A nanobody against a Lachnospiraceae helix-turn-helix protein

Target, a helix-turn-helix type 11 domain-containing protein, possibly one domain of it: MNGLNNCTYIEQVRGYPYMSVKQVAKEMDCSTRTVFSRIQGIKSEVKKGRYNDYAVLESDRSPRVNFYVYIDYEKYWKLLEDKNQRKYVPTFRPDQIAKICGFRQKLVTMEE

Starting nanobody: EVQLVESGGGLVQAGGSLRLSCVASGITVRSSLLAWYRQPPGNERDWVATIFKKFINYADSVKGRFTVSRDNAKNTLYLQMNSLEPEDTATYYCWDDTNRIWGQGTLVTVSS

Predicted starting complex, target first:
């Protein structure tokens, strides 16, 4: 399939829930100020290529963020800010983030 | 430096209960992706439970019997194990998924 990796990545990201700042703050038990700060970091990572352009959706003055992108950034933001540790941070894997959120993944034990 | 120290293992009769502790340093338990794994004698490590913020997930084999919790003031992760069975005999490990650090483990033996 031509363009499979880009198309598949975009569909995986767009298929996950988008949340307002208030919704994320409630789910993460933190302030909206923290969520805004994280979203600014996520936008920086979009520019650096970690996330695609659909990671944050701007609407009026209130952004919406893909929640699995938010969880990935919350997991790794300290390492991503560290020039020496950044290279060891795994690429964004929505399937692995789904496991964190309670969506079961089939374990593949077959080789090849 | 990240360090995880498990405690609370021991010998317990089938049907009994035990609470394991994992004291963390170098990370904040409140905001870290942490997990419990167990390694039965002669076997590989099996996932038991994961906690990240409000998201808590369990392996099917322990669901309803084990409960993960944390005390943020003590920076400690807990595993409450109820209705223990001989098949729960294993060394239990605390795991920091972001930094990929294991604790030393604590042995739980469930006698019939």
């Amino acid at each position: 399939m031509n363009g499979l990796n880009n198309c598949t990545y975009i569909e995986q990201v767009r298929g996950y829930p988008y949340m307002s700042v208030k919704q994320v703050a409630k789910e993460m038990d933190c302030s909206t100020r923290t969520v805004f700060s994280r979203i600014q970091g996520i936008k920086s990572e979009v520019k650096k290529g970690r996330y695609n352009d659909y990671a944050v959706l701007e609407s009026d003055r209130s952004p919406r963020v893909n929640f699995y992108v938010y969880i990935d950034y919350e997991k790794y933001w300290k390492l991503l800010e560290d020039k020496n540790q950044r290279k060891y941070v795994p690429t964004f894997r929505p399937d692995q983030i789904a496991k964190i959120c309670g969506f079961r993944q089939k374990l593949v034990t077959m080789e090849e | 430096e990240v360090q995880l120290v498990e405690s609370g293992g021991g010998l317990v009769q089938a049907g009994g209960s035990l609470r394991l502790s994992c004291v963390a340093s170098g990370i904040t338990v409140r905001s870290s992706l942490l997990a419990w794994y167990r390694q039965p004698p002669g076997n590989e490590r099996d996932w038991v439970a994961t906690i990240f913020k409000k998201f808590i997930n369990y392996a099917d084999s322990v669901k309803g019997r084990f409960t993960v919790s944390r005390d943020n003031a003590k920076n400690t992760l807990y595993l409450q194990m109820n209705s223990l069975e001989p098949e729960d005999t294993a060394t239990y490990y605390c795991w920091d998924d972001t930094n990929r650090i294991w604790g030393q483990g604590t042995l739980v033996t469930v006698s019939s």

The site was mostly helical and mixed hydrophobic with charged side chains. In the nanobody's CDR2, Phe52 lay against target Ile71 and Glu74, and Phe55 against target Phe67 and Cys101. Binder Lys53 and Lys54 formed salt bridges with target Glu74 and Glu27, respectively, and binder Asn57 hydrogen-bonded to the backbone of target Ile100. CDR1 placed Leu33 against target Lys75 and Ile100. In CDR3, Asp97 paired with target Lys75, while Thr98 touched target Lys75, Tyr76 and Leu79.

All structures were predicted, and every binding outcome was computed from them rather than measured. Residues are numbered sequentially along each chain, not by an antibody scheme. Edits were made in the nanobody, and each design was compared with the parent, the best design up to that point.

1. The modeled complex suggested that F55N loosened binding relative to the parent. Binder Phe55 had rested on target Phe67 and Cys101, and with asparagine the nanobody could not be placed reliably. A small polar amide was probably a poor substitute for a ring on this hydrophobic patch.

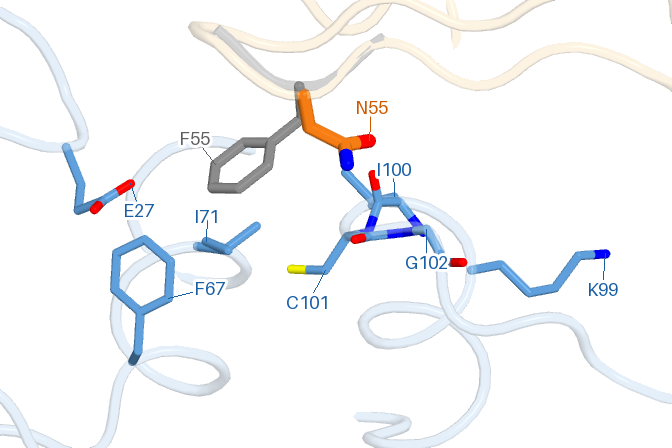
F55N laid onto the parent's pose near target Phe67 and Cys101, with the old side chain gray, the new one orange and target residues blue. Only one of the repeated predictions is pictured each time, with dashes for its possible hydrogen bonds; some don't hold up in repeat predictions, and the text doesn't count them.

2. With K54Y/F55L, the predicted interaction suffered, and the pose became uncertain. Tyrosine could not reproduce the salt bridge from binder Lys54 to target Glu27, and leucine offered less surface than Phe55 for target Phe67 and Cys101. Either loss could have been responsible.

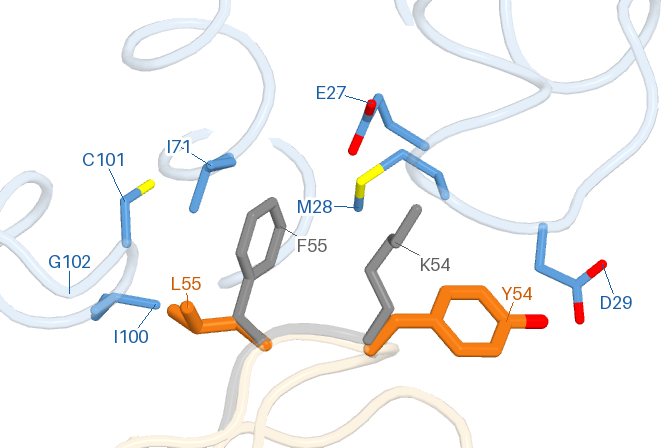
K54Y/F55L laid onto the parent's pose near target Glu27, Ile71 and Cys101.

3. Y58R left predicted affinity about as it was. Neither tyrosine nor arginine at this CDR2 position made steady contact with the target. Neighboring Asn57 gained a hydrogen bond to the backbone of target Lys99, without evident benefit, and the parent was kept.

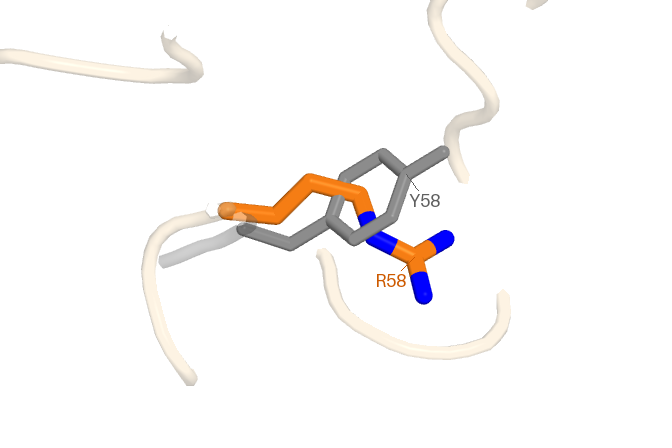
Y58R, with no target residue close enough to be drawn.

4. Modeling indicated that K54R/N57S weakened binding, leaving no dependable pose. Arginine preserved the charge that binder Lys54 had presented to target Glu27, whereas serine may have been too short to reach the backbone of target Ile100 as Asn57 had. This design alone could not separate the two effects.

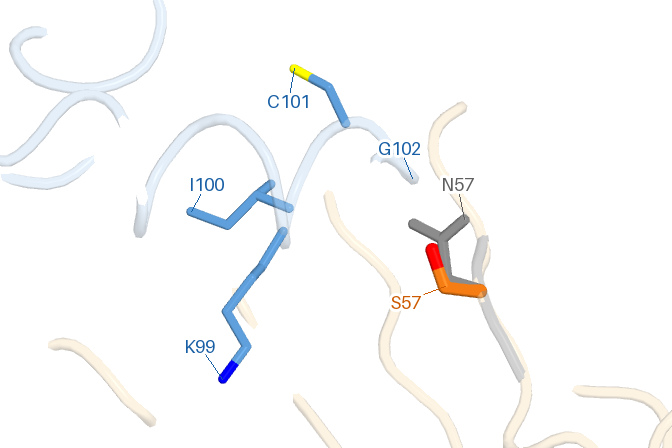
N57S, from the K54R/N57S design, laid onto the parent's pose near target Lys99, Ile100 and Cys101.

5. The computed interaction benefited from N57L. Binder residue 57 exchanged its hydrogen bond to target Ile100 for packing against target Cys101, and the nanobody shifted. Framework Trp47 now touched both residues and hydrogen-bonded to the Ile100 backbone. Binder Lys53 left target Met28, and binder Asp97 and Thr98 lost their packing on target Lys75. The gain may have belonged to the whole rearrangement as much as to the leucine itself. This design became the parent.

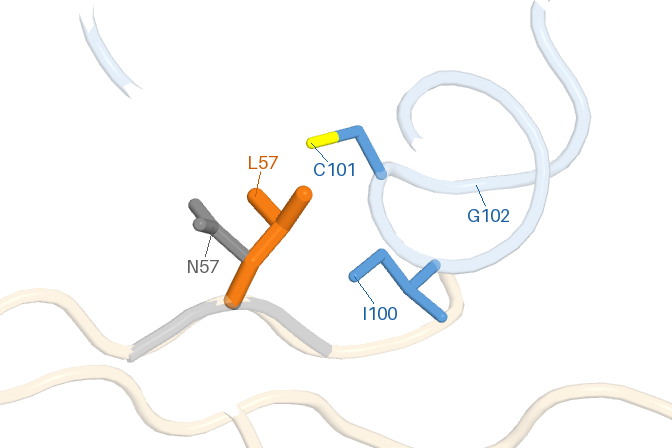
N57L near target Ile100, Cys101 and Gly102, with the old binder laid onto the new pose.

6. N99L lowered predicted affinity. Binder Asn99, in CDR3, had made no steady contact with the target, yet the leucine variant could not be docked with confidence. The contacts did not explain this result.

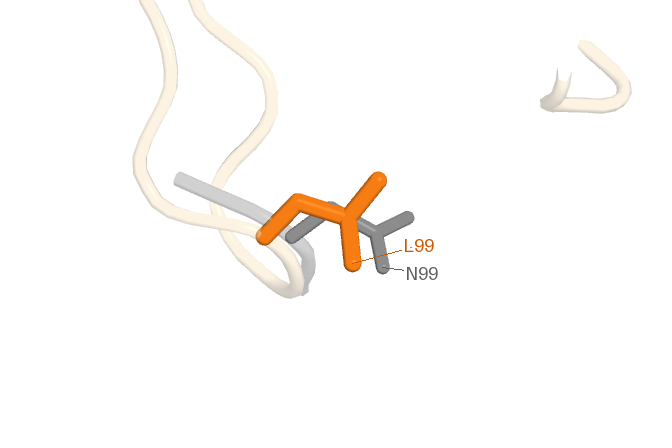
N99L, with no target residue near enough to be drawn.

7. In the model, K53F tightened binding greatly. Binder Lys53 had formed a salt bridge with target Glu74; phenylalanine gave this up but lay against both Glu74 and target Met28. Aromatic rings pack well on methionine, and covering that nonpolar surface was apparently worth more than the ion pair. The pose shifted again, and binder Trp47 lost its contacts. Binder Arg30 gained a hydrogen bond to the backbone of target Asp29, while binder Phe52 and Lys54 gained packing on target Ile100 and Glu27, respectively. K53F joined N57L in the parent.

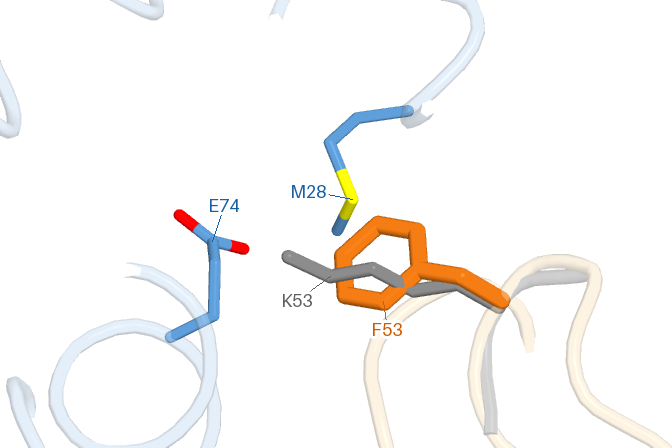
K53F beside target Met28 and Glu74, with the old binder laid onto the new pose.

8. With S31D/L57N, the predicted interaction was essentially unaffected. Binder Ser31 had only grazed target Glu74, and aspartate put a like charge close to it. At binder position 57, packing on target Ile100 and Gly102 gave way to hydrogen bonds with the backbone of target Lys99 and Ile100. The edits may have offset each other, or both may have mattered little in this pose. Neither was carried forward.

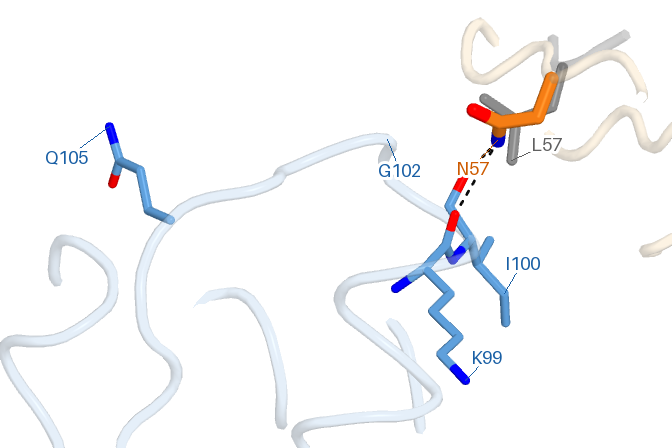
L57N, from the S31D/L57N design, near target Lys99, Ile100 and Gly102.

9. L33W/F55I reduced predicted affinity. Binder Trp33 kept the leucine's contacts with target Lys75 and Ile100 and added Ile71. Binder Ile55, however, retained only target Cys101, losing Phe67 and Ile71. As the pose shifted, binder Phe52 left target Ile100 and the salt bridge from binder Lys54 to target Glu27 broke. Extra bulk at 33, the missing ring at 55, or both could have displaced CDR2.

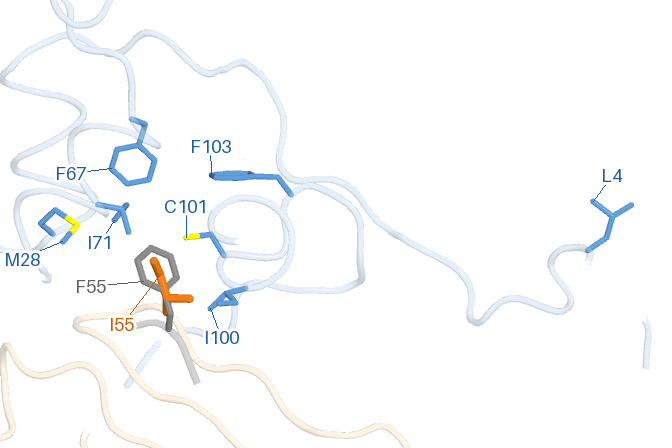
F55I, from the L33W/F55I design, near target Phe67, Ile71 and Cys101.

10. The modeled complex pointed to looser binding with S32Y. Binder Ser32 had no steady partner, and the tyrosine only brushed target Lys78. Binder Phe55 also gained a contact with target Phe103, so the contacts gave no clear reason for the decline.

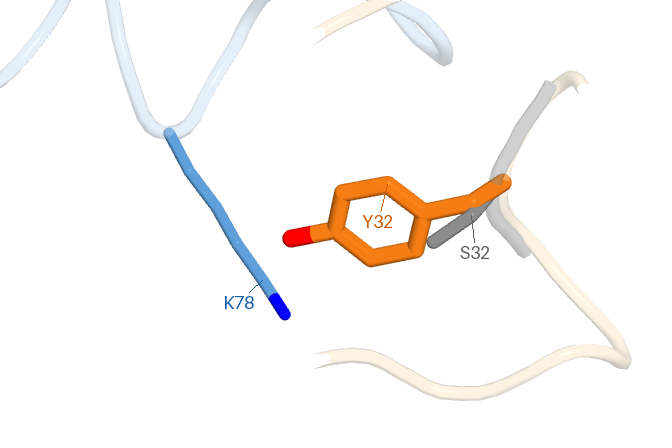
S32Y near target Lys78.

11. The predicted interaction suffered severely with D97N. Binder Asp97 had packed against target Lys75 and formed a salt bridge with it; the variant had no reliable pose. Because asparagine is nearly the same size but neutral, the result implicated the negative charge. Unlike the ion pair given up at position 53, this one seemed to anchor the complex.

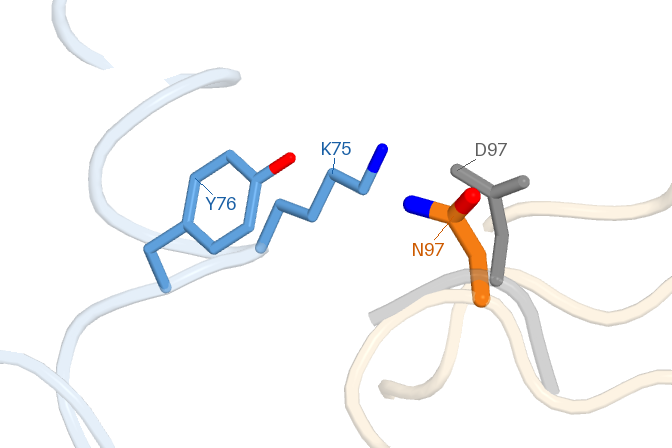
D97N laid onto the parent's pose near target Lys75 and Tyr76.

12. S31Y weakened predicted affinity. The light contact between binder Ser31 and target Glu74 disappeared, and tyrosine found no steady partner. So small a change in contacts did not account for the result, but neither CDR1 serine had proved a useful place for a large ring.

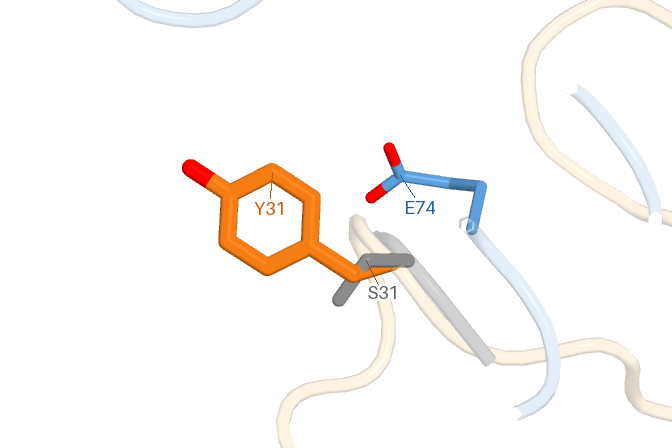
S31Y near target Glu74.

13. According to the model, K54R did not appreciably change binding. Binder Arg54 kept the lysine's packing and salt bridge with target Glu27 and added a hydrogen bond to its backbone. Either cation seemed to serve, and the parent kept lysine. This cast suspicion on N57S in design 4, although that design had a different parent.

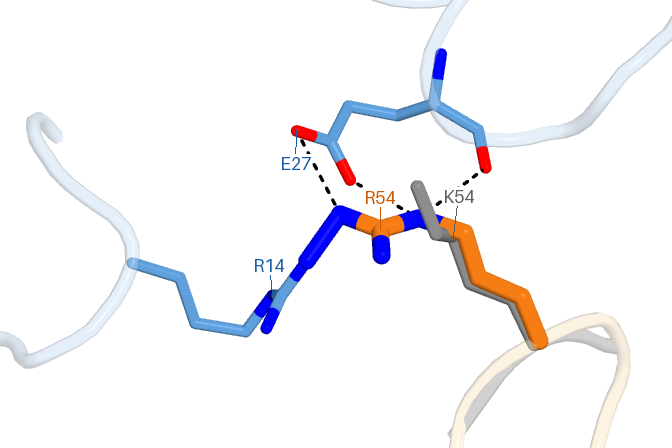
K54R near target Glu27 and Arg14.

14. With F53W, the computed interaction was poorer. Binder Trp53 touched the same target residues as phenylalanine, Met28 and Glu74, so no lost partner explained the difference. The larger indole may simply have fitted this surface less well than a single ring.

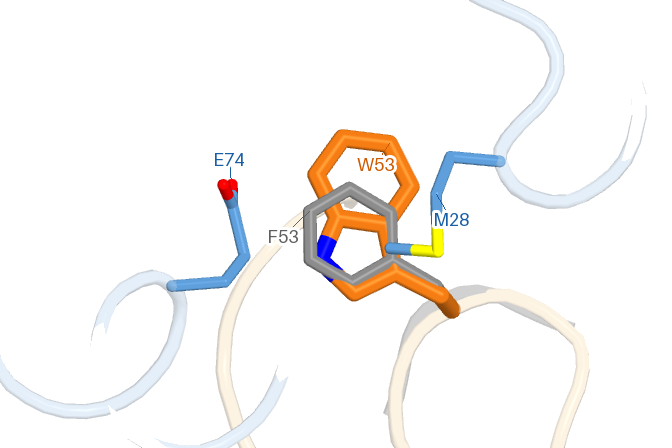
F53W beside target Met28 and Glu74.

15. L33Q/N99L improved predicted affinity. Binder Gln33 gave up the leucine's contact with target Ile100 but still packed on target Lys75 and now hydrogen-bonded to it. Glutamine can suit a lysine in both ways, meeting its aliphatic stem and accepting a hydrogen bond. Binder Leu99 packed against target Leu79, which asparagine had scarcely reached, and binder Phe55 gained contact with target Ile100. N99L alone had been unfavorable in design 6, so its effect may have depended on the newer pose or on Gln33. Neither edit could be credited separately, and both entered the parent.

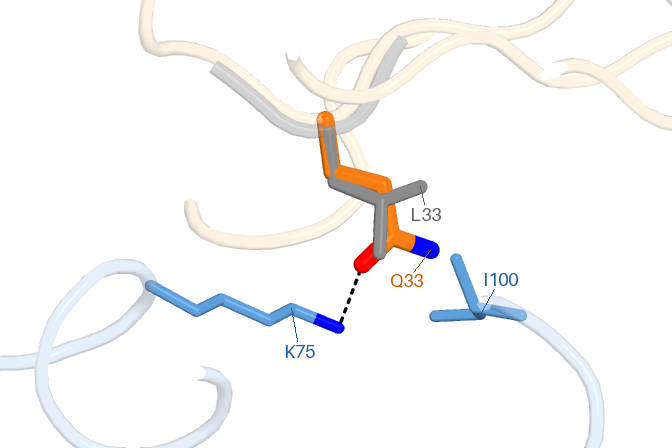
L33Q, from the L33Q/N99L design, near target Lys75 and Ile100.

16. Modeling suggested that F52D/I56P loosened binding greatly. Binder Phe52 had lain across target Ile71, Glu74 and Lys75, whereas Asp52 met target Ile100 and Arg104 in a different pose. Binder residue 56 made no steady contact before or after. A carboxylate would be ill suited to a place beside isoleucine and glutamate, but proline could also have distorted CDR2.

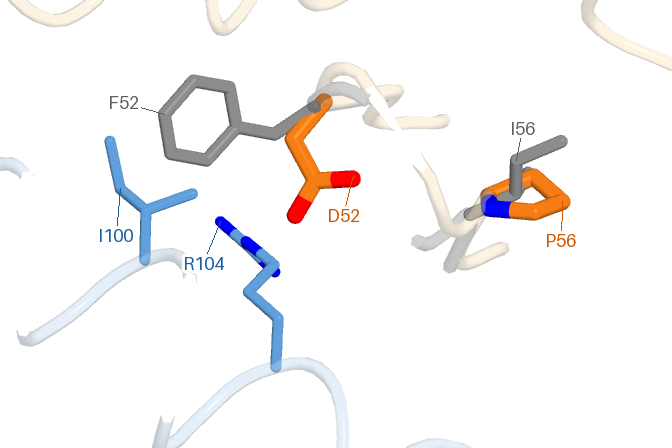
F52D/I56P near target Ile100 and Arg104, with the old binder laid onto the new pose.

17. With F55T/T98R, the predicted interaction deteriorated sharply, and no convincing pose emerged. The first edit removed the ring that covered target Phe67, Ile100 and Cys101. The second replaced binder Thr98, which had hydrogen-bonded to the backbone of target Lys75 and packed on Lys75, Tyr76 and Leu79. A long cation might be crowded or repelled there, although either edit could have caused the loss.

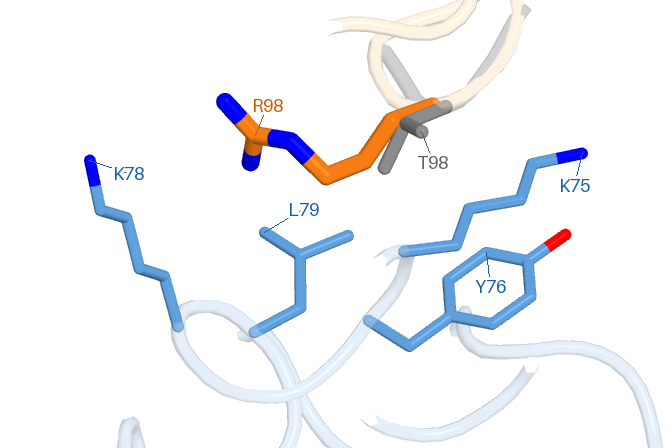
T98R, from the F55T/T98R design, laid onto the parent's pose near target Lys75, Tyr76, Lys78 and Leu79.

18. D97K greatly weakened predicted affinity and left the pose unresolved. It replaced binder Asp97, the salt-bridge partner of target Lys75, with a second positive charge. Together with D97N, this supported the inference that the position needed an acid.

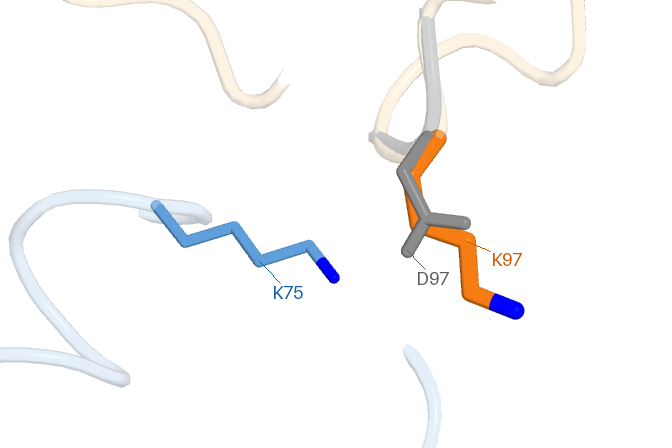
D97K laid onto the parent's pose near target Lys75.

The best design overall was design 15, carrying L33Q/K53F/N57L/N99L. It had a confidently modeled interface and was predicted to bind far better than the starting nanobody.

Final nanobody: EVQLVESGGGLVQAGGSLRLSCVASGITVRSSQLAWYRQPPGNERDWVATIFFKFILYADSVKGRFTVSRDNAKNTLYLQMNSLEPEDTATYYCWDDTLRIWGQGTLVTVSS

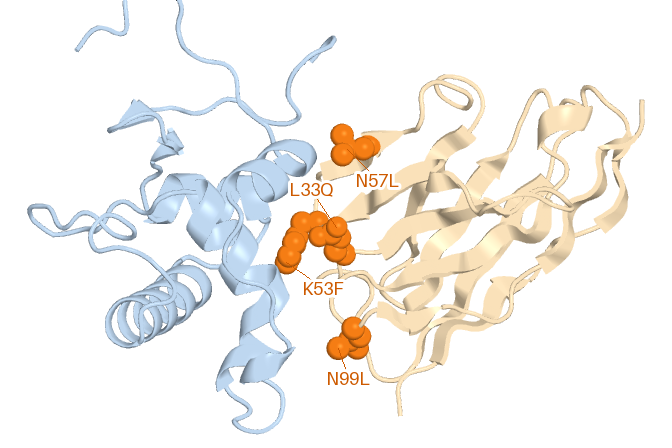
The whole final complex, with the target pale blue, the binder pale orange and the side chains that differ from the start as orange spheres.

The predictions favored a binder that laid aromatic rings on the target's nonpolar surfaces and matched two of its charges. In CDR2, this meant Phe52 on target Ile71, Glu74 and Lys75, Phe53 on target Met28 and Glu74, and Phe55 on target Phe67, Ile100 and Cys101. Target Glu27 accepted lysine or arginine at binder position 54. Target Lys75 called for an acid at binder position 97 and was also engaged by binder Gln33 and Thr98. Binder Leu57 and Leu99 added packing on target Ile100 and Leu79, respectively, though their value appeared to depend on context.

The predictions argued against neutralizing or reversing the charge of binder Asp97, enlarging Phe53 to tryptophan, or placing tyrosine at 31 or 32. Every design that replaced binder Phe52 or Phe55 also fared worse, although only F55N tested such a replacement alone.